Side-chain substitutions in a nanobody against a DUF1795 protein

The target is a DUF1795 domain-containing protein, possibly represented here by a single domain. The site lies across two helical stretches and the loops and strands beside them, and mixes hydrophobic with charged side chains. All structures and binding effects below were computed, and none was measured.

Target sequence: MNKYLITLLISLASFSVWADNCEQRKLSFGELPFEQSDGLVVIIGPYQFNLPGAPIALVAFDGIMAAYPEKKYVSYQLIPNDSVAAALSQFTTKKLSSADLDRYLYGLYSVESLNEADQALVRAMRSDMQLDCRARLTSFTVGSGVQAIFQEATPTDPEHRILLFANDSTYLISVRGDKEMALNVLQTIALKQQ

Starting nanobody sequence: QVQLQESGGGLVQAGGSLRLSCAVSGSVSFVLVMGWYRQAPGKQREFVASITTDGVTNYRDSVKGRFTISRDNAKNTVYLQMNSLKPEDTAVYYCNALIREEGELYEYTNYWGQGTQVTVSS

This is the structural model for those sequences.
């Protein structure tokens, strides 16, 4: 074993103790042109989007998953956080709605307006959900007028995520594929037609 | 199965001390916050103290300076050091934790211990 690798492993163990202060990065902002595609239209809450191309399978399991070659996929779901917001109210002095909680977690709301205990809870949840310094989050405005939070995939978390916030609900579109595939899905998002 | 196991309750004279412990076991991915509540006969359950993963504490005003909450994240265990005990501290003390189980991505669940009796005689 190379002695440089042994030294590096010892340093990593010591360094991991000191990495507890991994703070969420400031939210970046971007714009994308709206470009509807020929793919299947999917409805998610008050929104719609297009699936890329021709999927090789569609799986209905607590949402829809469209599978593509090379283990790529697009899926969507409602984030179930009503019980979490209610449970947090037992440990805080401020009653947070589920919508407010998600906006704090993804950096749309500043935690500095919260008391110290509530800030600590939000930061602990961010750390558990890998929304701390490990996350790259961008707020995109799509030309259709929709604002979404884009969370980039990482080597240890290979899904790109698109977050949409409406009233008291958070909707999630997950894309396993390259970043261009995820941004192409994001560009098709609009309010659903009536 | 997530379980909370309390220990350390008992009978003590006023001015005395007790140390409560509560260990979390089972299929746990993350313990977001741990804390203690208490309930005296005929009264509503009331908040005593809480501690986050980062060690940020919160206390009921009537116990500040007398009680100290701490946690051992490696053991998923919370402690309540109760000093200068008064007869009005007599209650059943419940451990509480907000936990994300293994296999859950976004959901946290409240878990409660069975409670441990603390009795402070005058």
């Amino acid at each position: 074993m190379n002695k440089y690798l042994i030294t590096l492993l010892i340093s990593l163990a010591s360094f991991s103790v000191w990495a507890d202060n991994c703070e969420q990065r400031k939210l970046s902002f971007g714009e994308l042109p709206f470009e509807q595609s020929d793919g299947l239209v999917v409805i998610i809450g008050p929104y719609q989007f297009n699936l890329p191309g021709a999927p090789i399978a569609l799986v209905a399991f607590d949402g829809i998953m469209a599978a593509y070659p090379e283990k790529k996929y697009v899926s969507y779901q409602l984030i179930p956080n009503d019980s979490v917001a209610a449970a947090l109210s037992q440990f805080t002095t401020k009653k947070l709605s589920s919508a407010d909680l998600d906006r704090y977690l993804y950096g749309l709301y500043s935690v500095e307006s919260l008391n110290e205990a509530d800030q600590a809870l939000v930061r602990a949840m961010r750390s558990d959900m890998q929304l701390d310094c490990r996350a790259r989050l961008t707020s995109f405005t799509v030309g259709s007028g929709v604002q979404a939070i884009f969370q980039e995939a990482t080597p240890t978390d290979p899904e790109h995520r698109i977050l949409l916030f409406a009233n008291d609900s958070t909707y999630l579109i997950s894309v396993r594929g390259d970043k261009e595939m995820a941004l192409n899905v994001l560009q098709t998002i609009a309010l659903k037609q009536q | 199965q997530v379980q909370l196991q309390e220990s350390g309750g008992g009978l003590v004279q006023a001015g005395g001390s007790l140390r409560l412990s509560c260990a979390v076991s089972g299929s746990v991915s993350f313990v977001l916050v741990m804390g203690w509540y208490r309930q005296a006969p005929g009264k509503q359950r009331e908040f005593v103290a809480s501690i986050t993963t980062d060690g940020v504490t919160n206390y009921r005003d009537s116990v500040k300076g007398r009680f100290t909450i701490s946690r051992d994240n490696a053991k998923n265990t919370v402690y309540l050091q109760m000093n200068s005990l008064k007869p009005e501290d007599t209650a059943v003390y419940y451990c509480n934790a907000l936990i994300r189980e293994e296999g859950e991505l976004y959901e946290y669940t409240n878990y409660w211990g069975q409670g441990t009796q603390v009795t402070v005689s005058s």

Residues are numbered sequentially along each chain, not by an antibody scheme. In the starting model, the nanobody's CDR1 and CDR2 lay against the target helix running from Glu116 to Met129. CDR3 reached both that helix and the region from the target's Val84 to Phe91, while framework Tyr37 hydrogen-bonded to the backbone of the target's Gln90. Each variant was made from, and compared with, the best design so far, called the parent.

Leu32Trp + Tyr108Phe underperformed badly in silico. In the parent, CDR1 Leu32 rested on the target's Leu121, Ala124 and Met125, and CDR3 Tyr108 touched Val84 and Met125 while hydrogen-bonding to Asp128. The variant could not be placed reliably. Tryptophan may have been too bulky, and phenylalanine lacks the hydroxyl for that bond, but the two effects could not be separated.

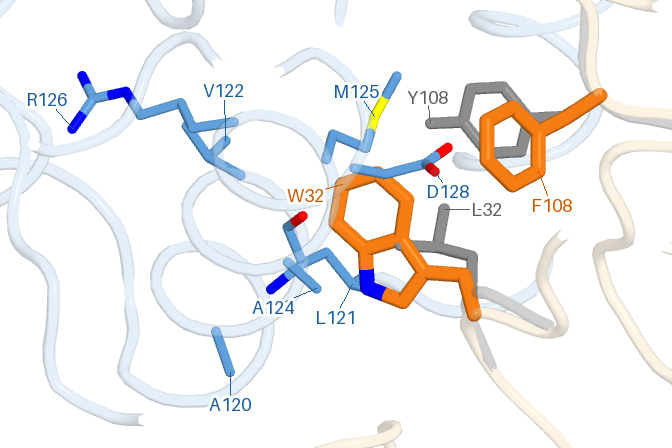
Leu32Trp + Tyr108Phe laid onto the parent's pose near the target's Leu121, Met125 and Asp128, with old side chains gray, new ones orange and target residues blue. Here and below, any dashes link polar atoms that lie close in one sampled model; only those that persist from model to model count as bonds in the text.

Val56Arg + Glu107Asn left predicted affinity about the same. In CDR2, Arg56 exchanged valine's contact with the target's Ala120 for one with Ala117 and a hydrogen bond to the Phe91 backbone. In CDR3, Asn107 settled against the target's Pro80. The nanobody's Thr52 also lost touch with Ala120, so gains and losses may have cancelled. The parent was kept.

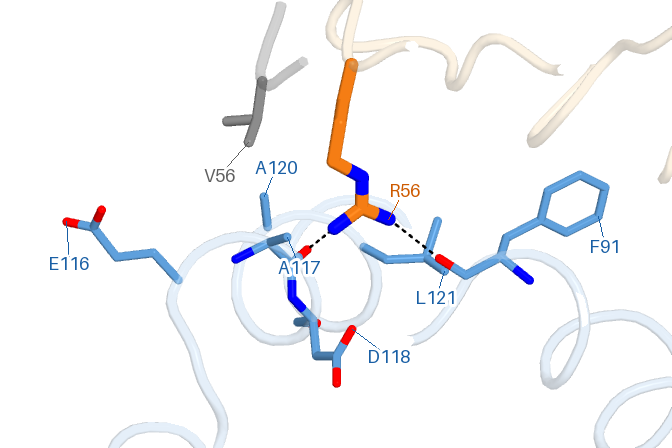
Val56Arg with the target's Phe91, Ala117 and Ala120.

Leu98Gln + Tyr108Phe was predicted to weaken binding greatly, and no dependable pose emerged. CDR3 Leu98 had lain against the target's Ala87 and Leu88, a nonpolar surface that would offer little to glutamine's amide. The Tyr108 hydroxyl was again missing, however, so either change could have been responsible.

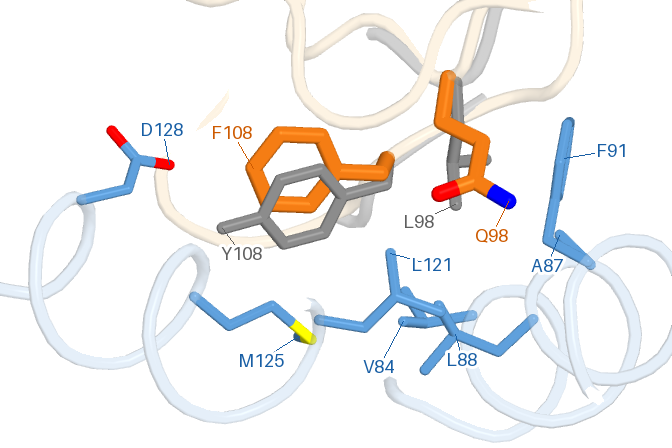
Leu98Gln + Tyr108Phe laid onto the parent's pose among the target's Ala87, Leu88, Met125 and Asp128.

With Val56Thr + Glu107Leu, predicted affinity rose, and this variant became the parent. Thr56 touched the target's Ala120 as valine had, and Leu107, like the glutamate, only grazed Ser83 and Val84. The contacts did not explain the gain, though removing a negative charge near an acid-rich site may have contributed.

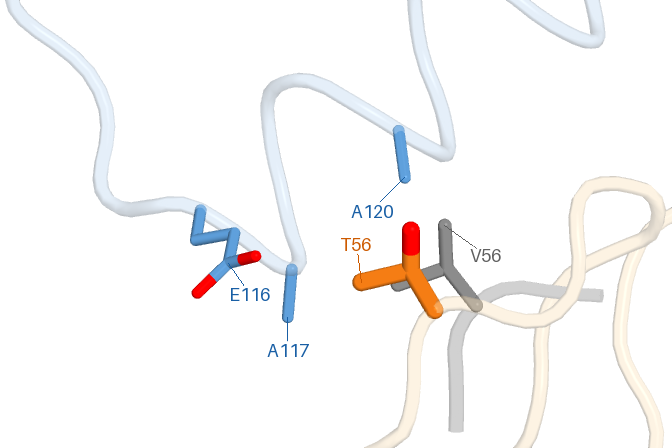
Val56Thr beside the target's Glu116, Ala117 and Ala120.

Thr52Arg + Glu104Leu + Tyr106Gly was expected to hurt binding severely. CDR2 Arg52 kept contact with the target's Leu121 and hydrogen-bonded to the Ala117 backbone, and the backbone of CDR3 Leu104 bonded to the target's Arg161. But Gly106 had no side chain to replace tyrosine against the target's Met129. The pose shifted, the nanobody's Leu32 and Val33 lost helix contacts, and Tyr37 lost its bond to the target's Gln90. The new hydrogen bonds apparently could not make up for the disrupted fit.

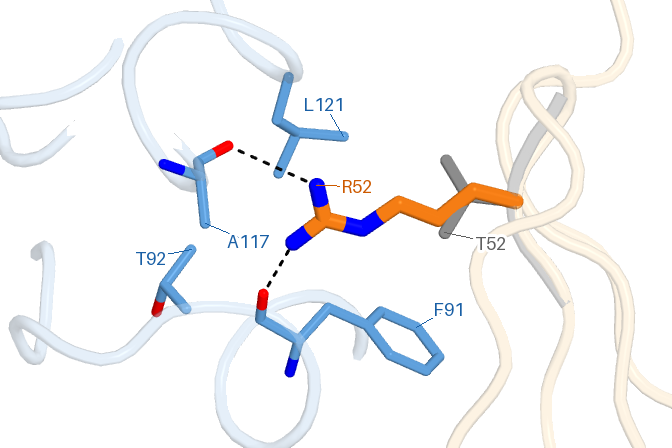
Thr52Arg near the target's Ala117 and Leu121, with the parent laid onto the new pose.

Ala97Val + Arg100Trp, both in CDR3, made predicted affinity fall steeply and left the pose uncertain. Ala97 had only brushed the target's Phe91, whereas Arg100 had formed a salt bridge with Asp128. Tryptophan cannot pair with a carboxylate in that way, a plausible cause, although the larger valine may also have disturbed the loop.

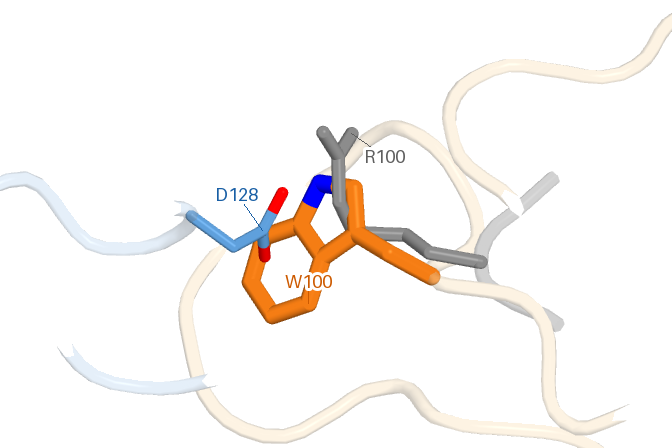
Arg100Trp and the target's Asp128.

Thr52Val + Leu105Lys outperformed the parent in silico and replaced it. Val52 kept threonine's contacts with the target's Ala120 and Leu121, with a methyl in place of the hydroxyl, which should suit that nonpolar patch. In CDR3, Leu105 had made no lasting contact, while Lys105 formed a salt bridge with the target's Asp157, despite lying near the positive Arg161. Either substitution could have supplied the gain.

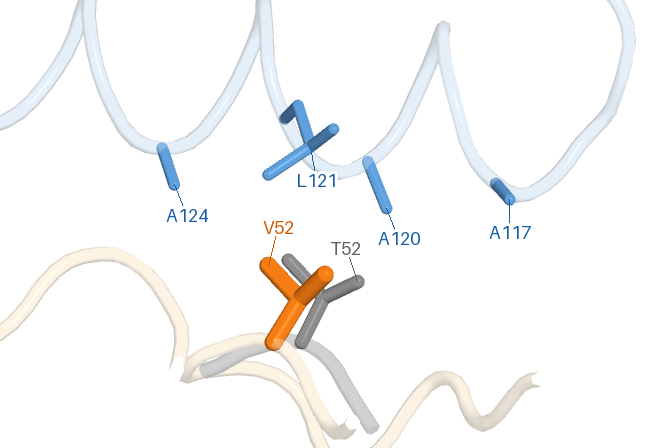
Thr52Val against the target's Ala120 and Leu121.

Phe30Trp + Leu32Ile, both in CDR1, was predicted to weaken binding. Trp30 lay against the target's Asp128 just as phenylalanine had. Ile32 also met Asp128, but gave up leucine's contacts with Leu121, Ala124 and Met125. Isoleucine branches closer to the backbone, and that shape probably fitted the patch less well.

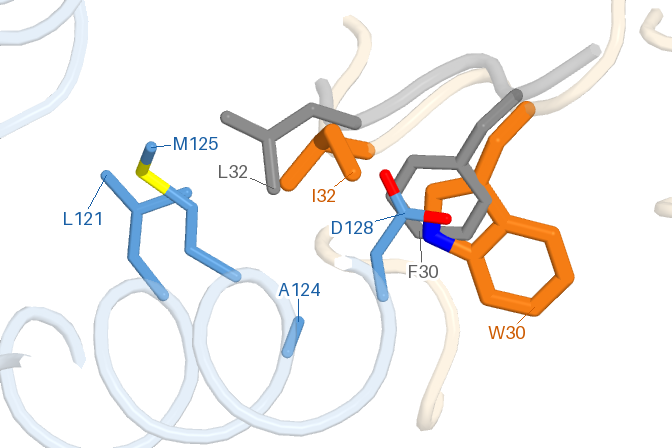
Phe30Trp + Leu32Ile with the target's Leu121, Ala124, Met125 and Asp128.

Val33Asn + Thr56Val + Asn110Leu was expected to help binding and was carried forward. CDR1 Asn33 retained the target's Leu121 but let go of Phe91. The restored Val56 covered the target's Glu116, Ala117 and Ala120, as threonine did in this parent, and CDR3 Leu110 just skimmed Ser83, where asparagine had no stable partner. The clearer gains were indirect: the nanobody's Leu32 reached the target's Val84, Leu98 moved from Ala87 to Ser83, and Tyr106 hydrogen-bonded to Glu159. A small reseating may explain the result better than any one side chain.

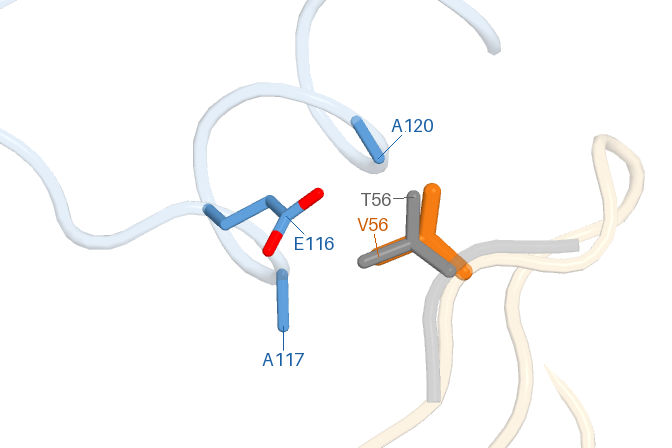
Thr56Val beside the target's Glu116, Ala117 and Ala120.

For Leu32Ile + Leu110Pro, predicted affinity fell sharply. Leu32 had spanned the target's Val84, Leu121, Ala124 and Met125, but isoleucine held only Met125. Pro110 touched the target's Ala87, while the nanobody's Leu98 came away from Ser83 and Val84, and Tyr37 from Gln90. Proline may have distorted the base of CDR3, compounding the poorer fit at position 32.

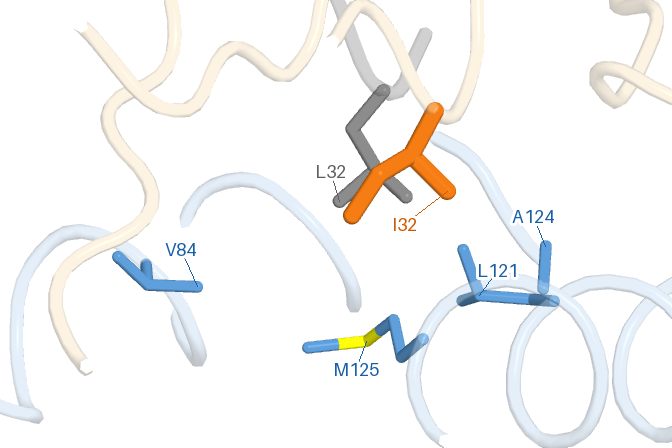
Leu32Ile among the target's Val84, Leu121, Ala124 and Met125.

Leu32Ala + Leu110Asn underperformed in silico. Ala32 scarcely reached the target's Leu121 and Met125, presumably leaving a gap where leucine had been. Asn110 met the target's Ala86 and the nanobody's Phe30 gained Ala124, but the same Leu98 and Tyr37 contacts disappeared again.

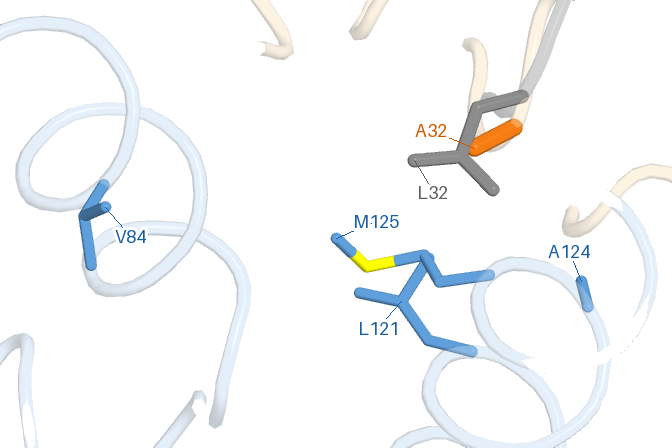
Leu32Ala facing the target's Val84, Leu121, Ala124 and Met125.

Glu102Arg + Leu107Val made no real difference to predicted binding, so the parent stayed. CDR3 position 102 had no persistent target contact with either charge, and position 107 merely traded the target's Ile79 for the neighboring Pro80. Both seemed tolerant, as might be expected at the margin of an interface.

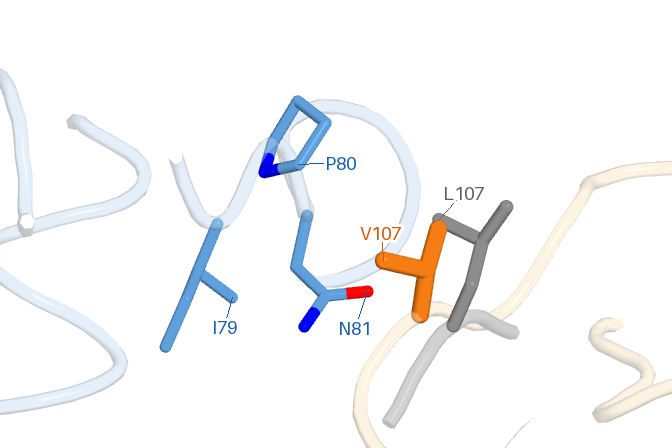
Leu107Val near the target's Ile79, Pro80 and Asn81.

Phe30Tyr + Tyr106Arg + Tyr108Phe was predicted to weaken binding drastically. Tyr30 preserved the contact with the target's Asp128. The parent's Tyr106 now lay on the target's Ile79, Arg161 and Leu172, with hydrogen bonds to Glu159 and Arg161. Of these partners, Arg106 kept only Ile79, and it bonded instead to the target's Asp102 and the target's own Tyr106. Phe108 stayed on the target's Val84 and Met125 but lost Met129 and the bond to Asp128. Both CDR3 positions also lost their backbone hydrogen bonds to the target's Asn81, suggesting that this stretch had come loose.

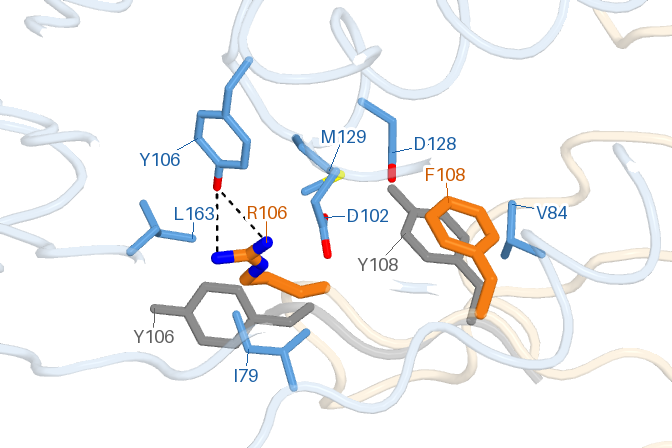
Tyr106Arg + Tyr108Phe with the target's Ile79, Val84, Asp102, Tyr106, Asp128 and Met129.

Leu32Ala + Leu107Pro + Leu110Asn was expected to hurt binding. Ala32 again fell short of the hydrophobic patch, although the nanobody's Leu98 shifted onto the target's Leu121 and Met125. Pro107 had little contact with the target's Ile79, and Asn110 hydrogen-bonded to the Ser83 backbone. The bonds from the nanobody's Tyr37 to Gln90 and from its Tyr106 backbone to Asn81 were lost, so the rearrangement seemed to cost more than it recovered.

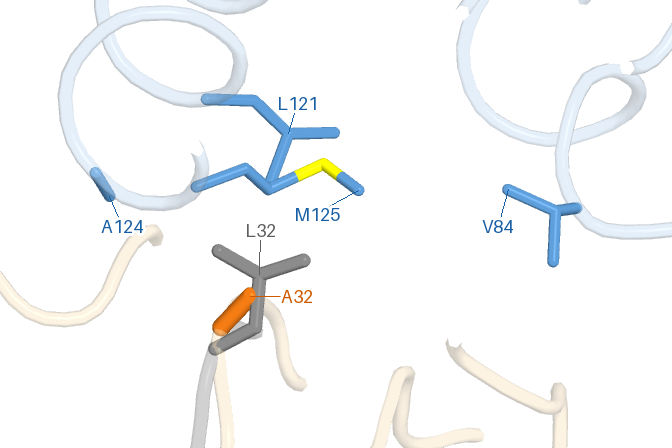
Leu32Ala with the target's Val84, Leu121, Ala124 and Met125.

Asn58Gln + Tyr106Phe was predicted to strengthen binding and was adopted. CDR2 Gln58 touched the target's Phe91 and Ala117, as asparagine had. Phe106 gave up the hydrogen bonds to the target's Glu159 and Arg161 but kept the packing on Ile79, Arg161 and Leu172 and the backbone bond to Asn81. The ring therefore appeared to matter more than its hydroxyl, although no new contact accounted for the improvement.

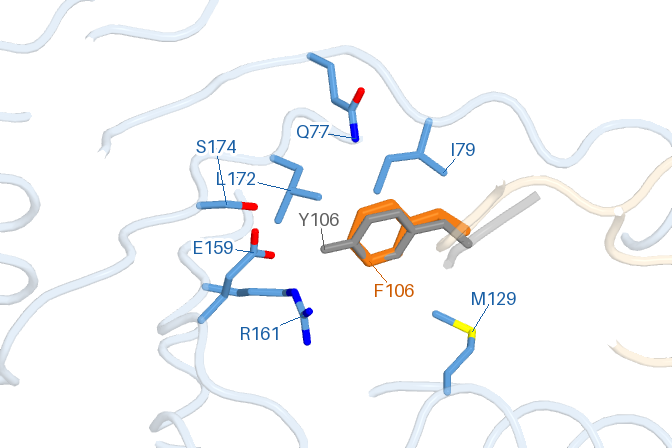
Tyr106Phe among the target's Ile79, Glu159, Arg161 and Leu172.

That variant was the best overall, far outperforming the starting nanobody in silico with a confidently modelled interface. It carried Val33Asn + Thr52Val + Asn58Gln + Leu105Lys + Tyr106Phe + Glu107Leu + Asn110Leu, with position 56 back at valine.

Final nanobody sequence: QVQLQESGGGLVQAGGSLRLSCAVSGSVSFVLNMGWYRQAPGKQREFVASIVTDGVTQYRDSVKGRFTISRDNAKNTVYLQMNSLKPEDTAVYYCNALIREEGEKFLYTLYWGQGTQVTVSS

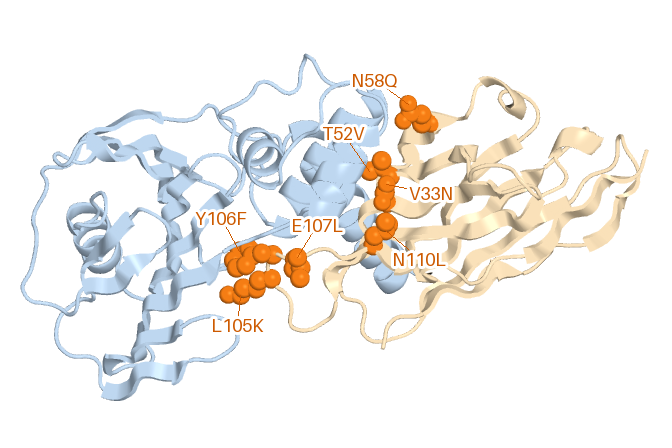
The final complex, with the target pale blue, the nanobody pale orange and side chains that differ from the start as orange spheres.

Because substitutions always came in groups, the lessons rest on recurring patterns. The predictions favor a binder that covers the target's Val84, Leu121, Ala124 and Met125 with leucine at position 32, since every variant with tryptophan, isoleucine or alanine there fared worse. They favor Tyr108 and Arg100 as polar partners for the target's Asp128, and a phenylalanine ring at 106 on Ile79, Arg161 and Leu172, with the CDR3 backbone bonded to Asn81. Supporting these are a small nonpolar residue at 52 against the target's Ala120 and Leu121, Leu98 by Ser83 and Val84, and Tyr37 bonded to Gln90. Lysine at 105 can reach a target acid, Glu159 in the final model, while binder positions 56, 102 and 107 allow some variety.

The predictions argue against removing the Tyr108 hydroxyl or the Arg100 charge, against glycine or arginine at 106, and, more tentatively, against arginine at 52, glutamine at 98 and proline late in CDR3. Above all, they did not favor new hydrogen bonds gained at the expense of close hydrophobic packing.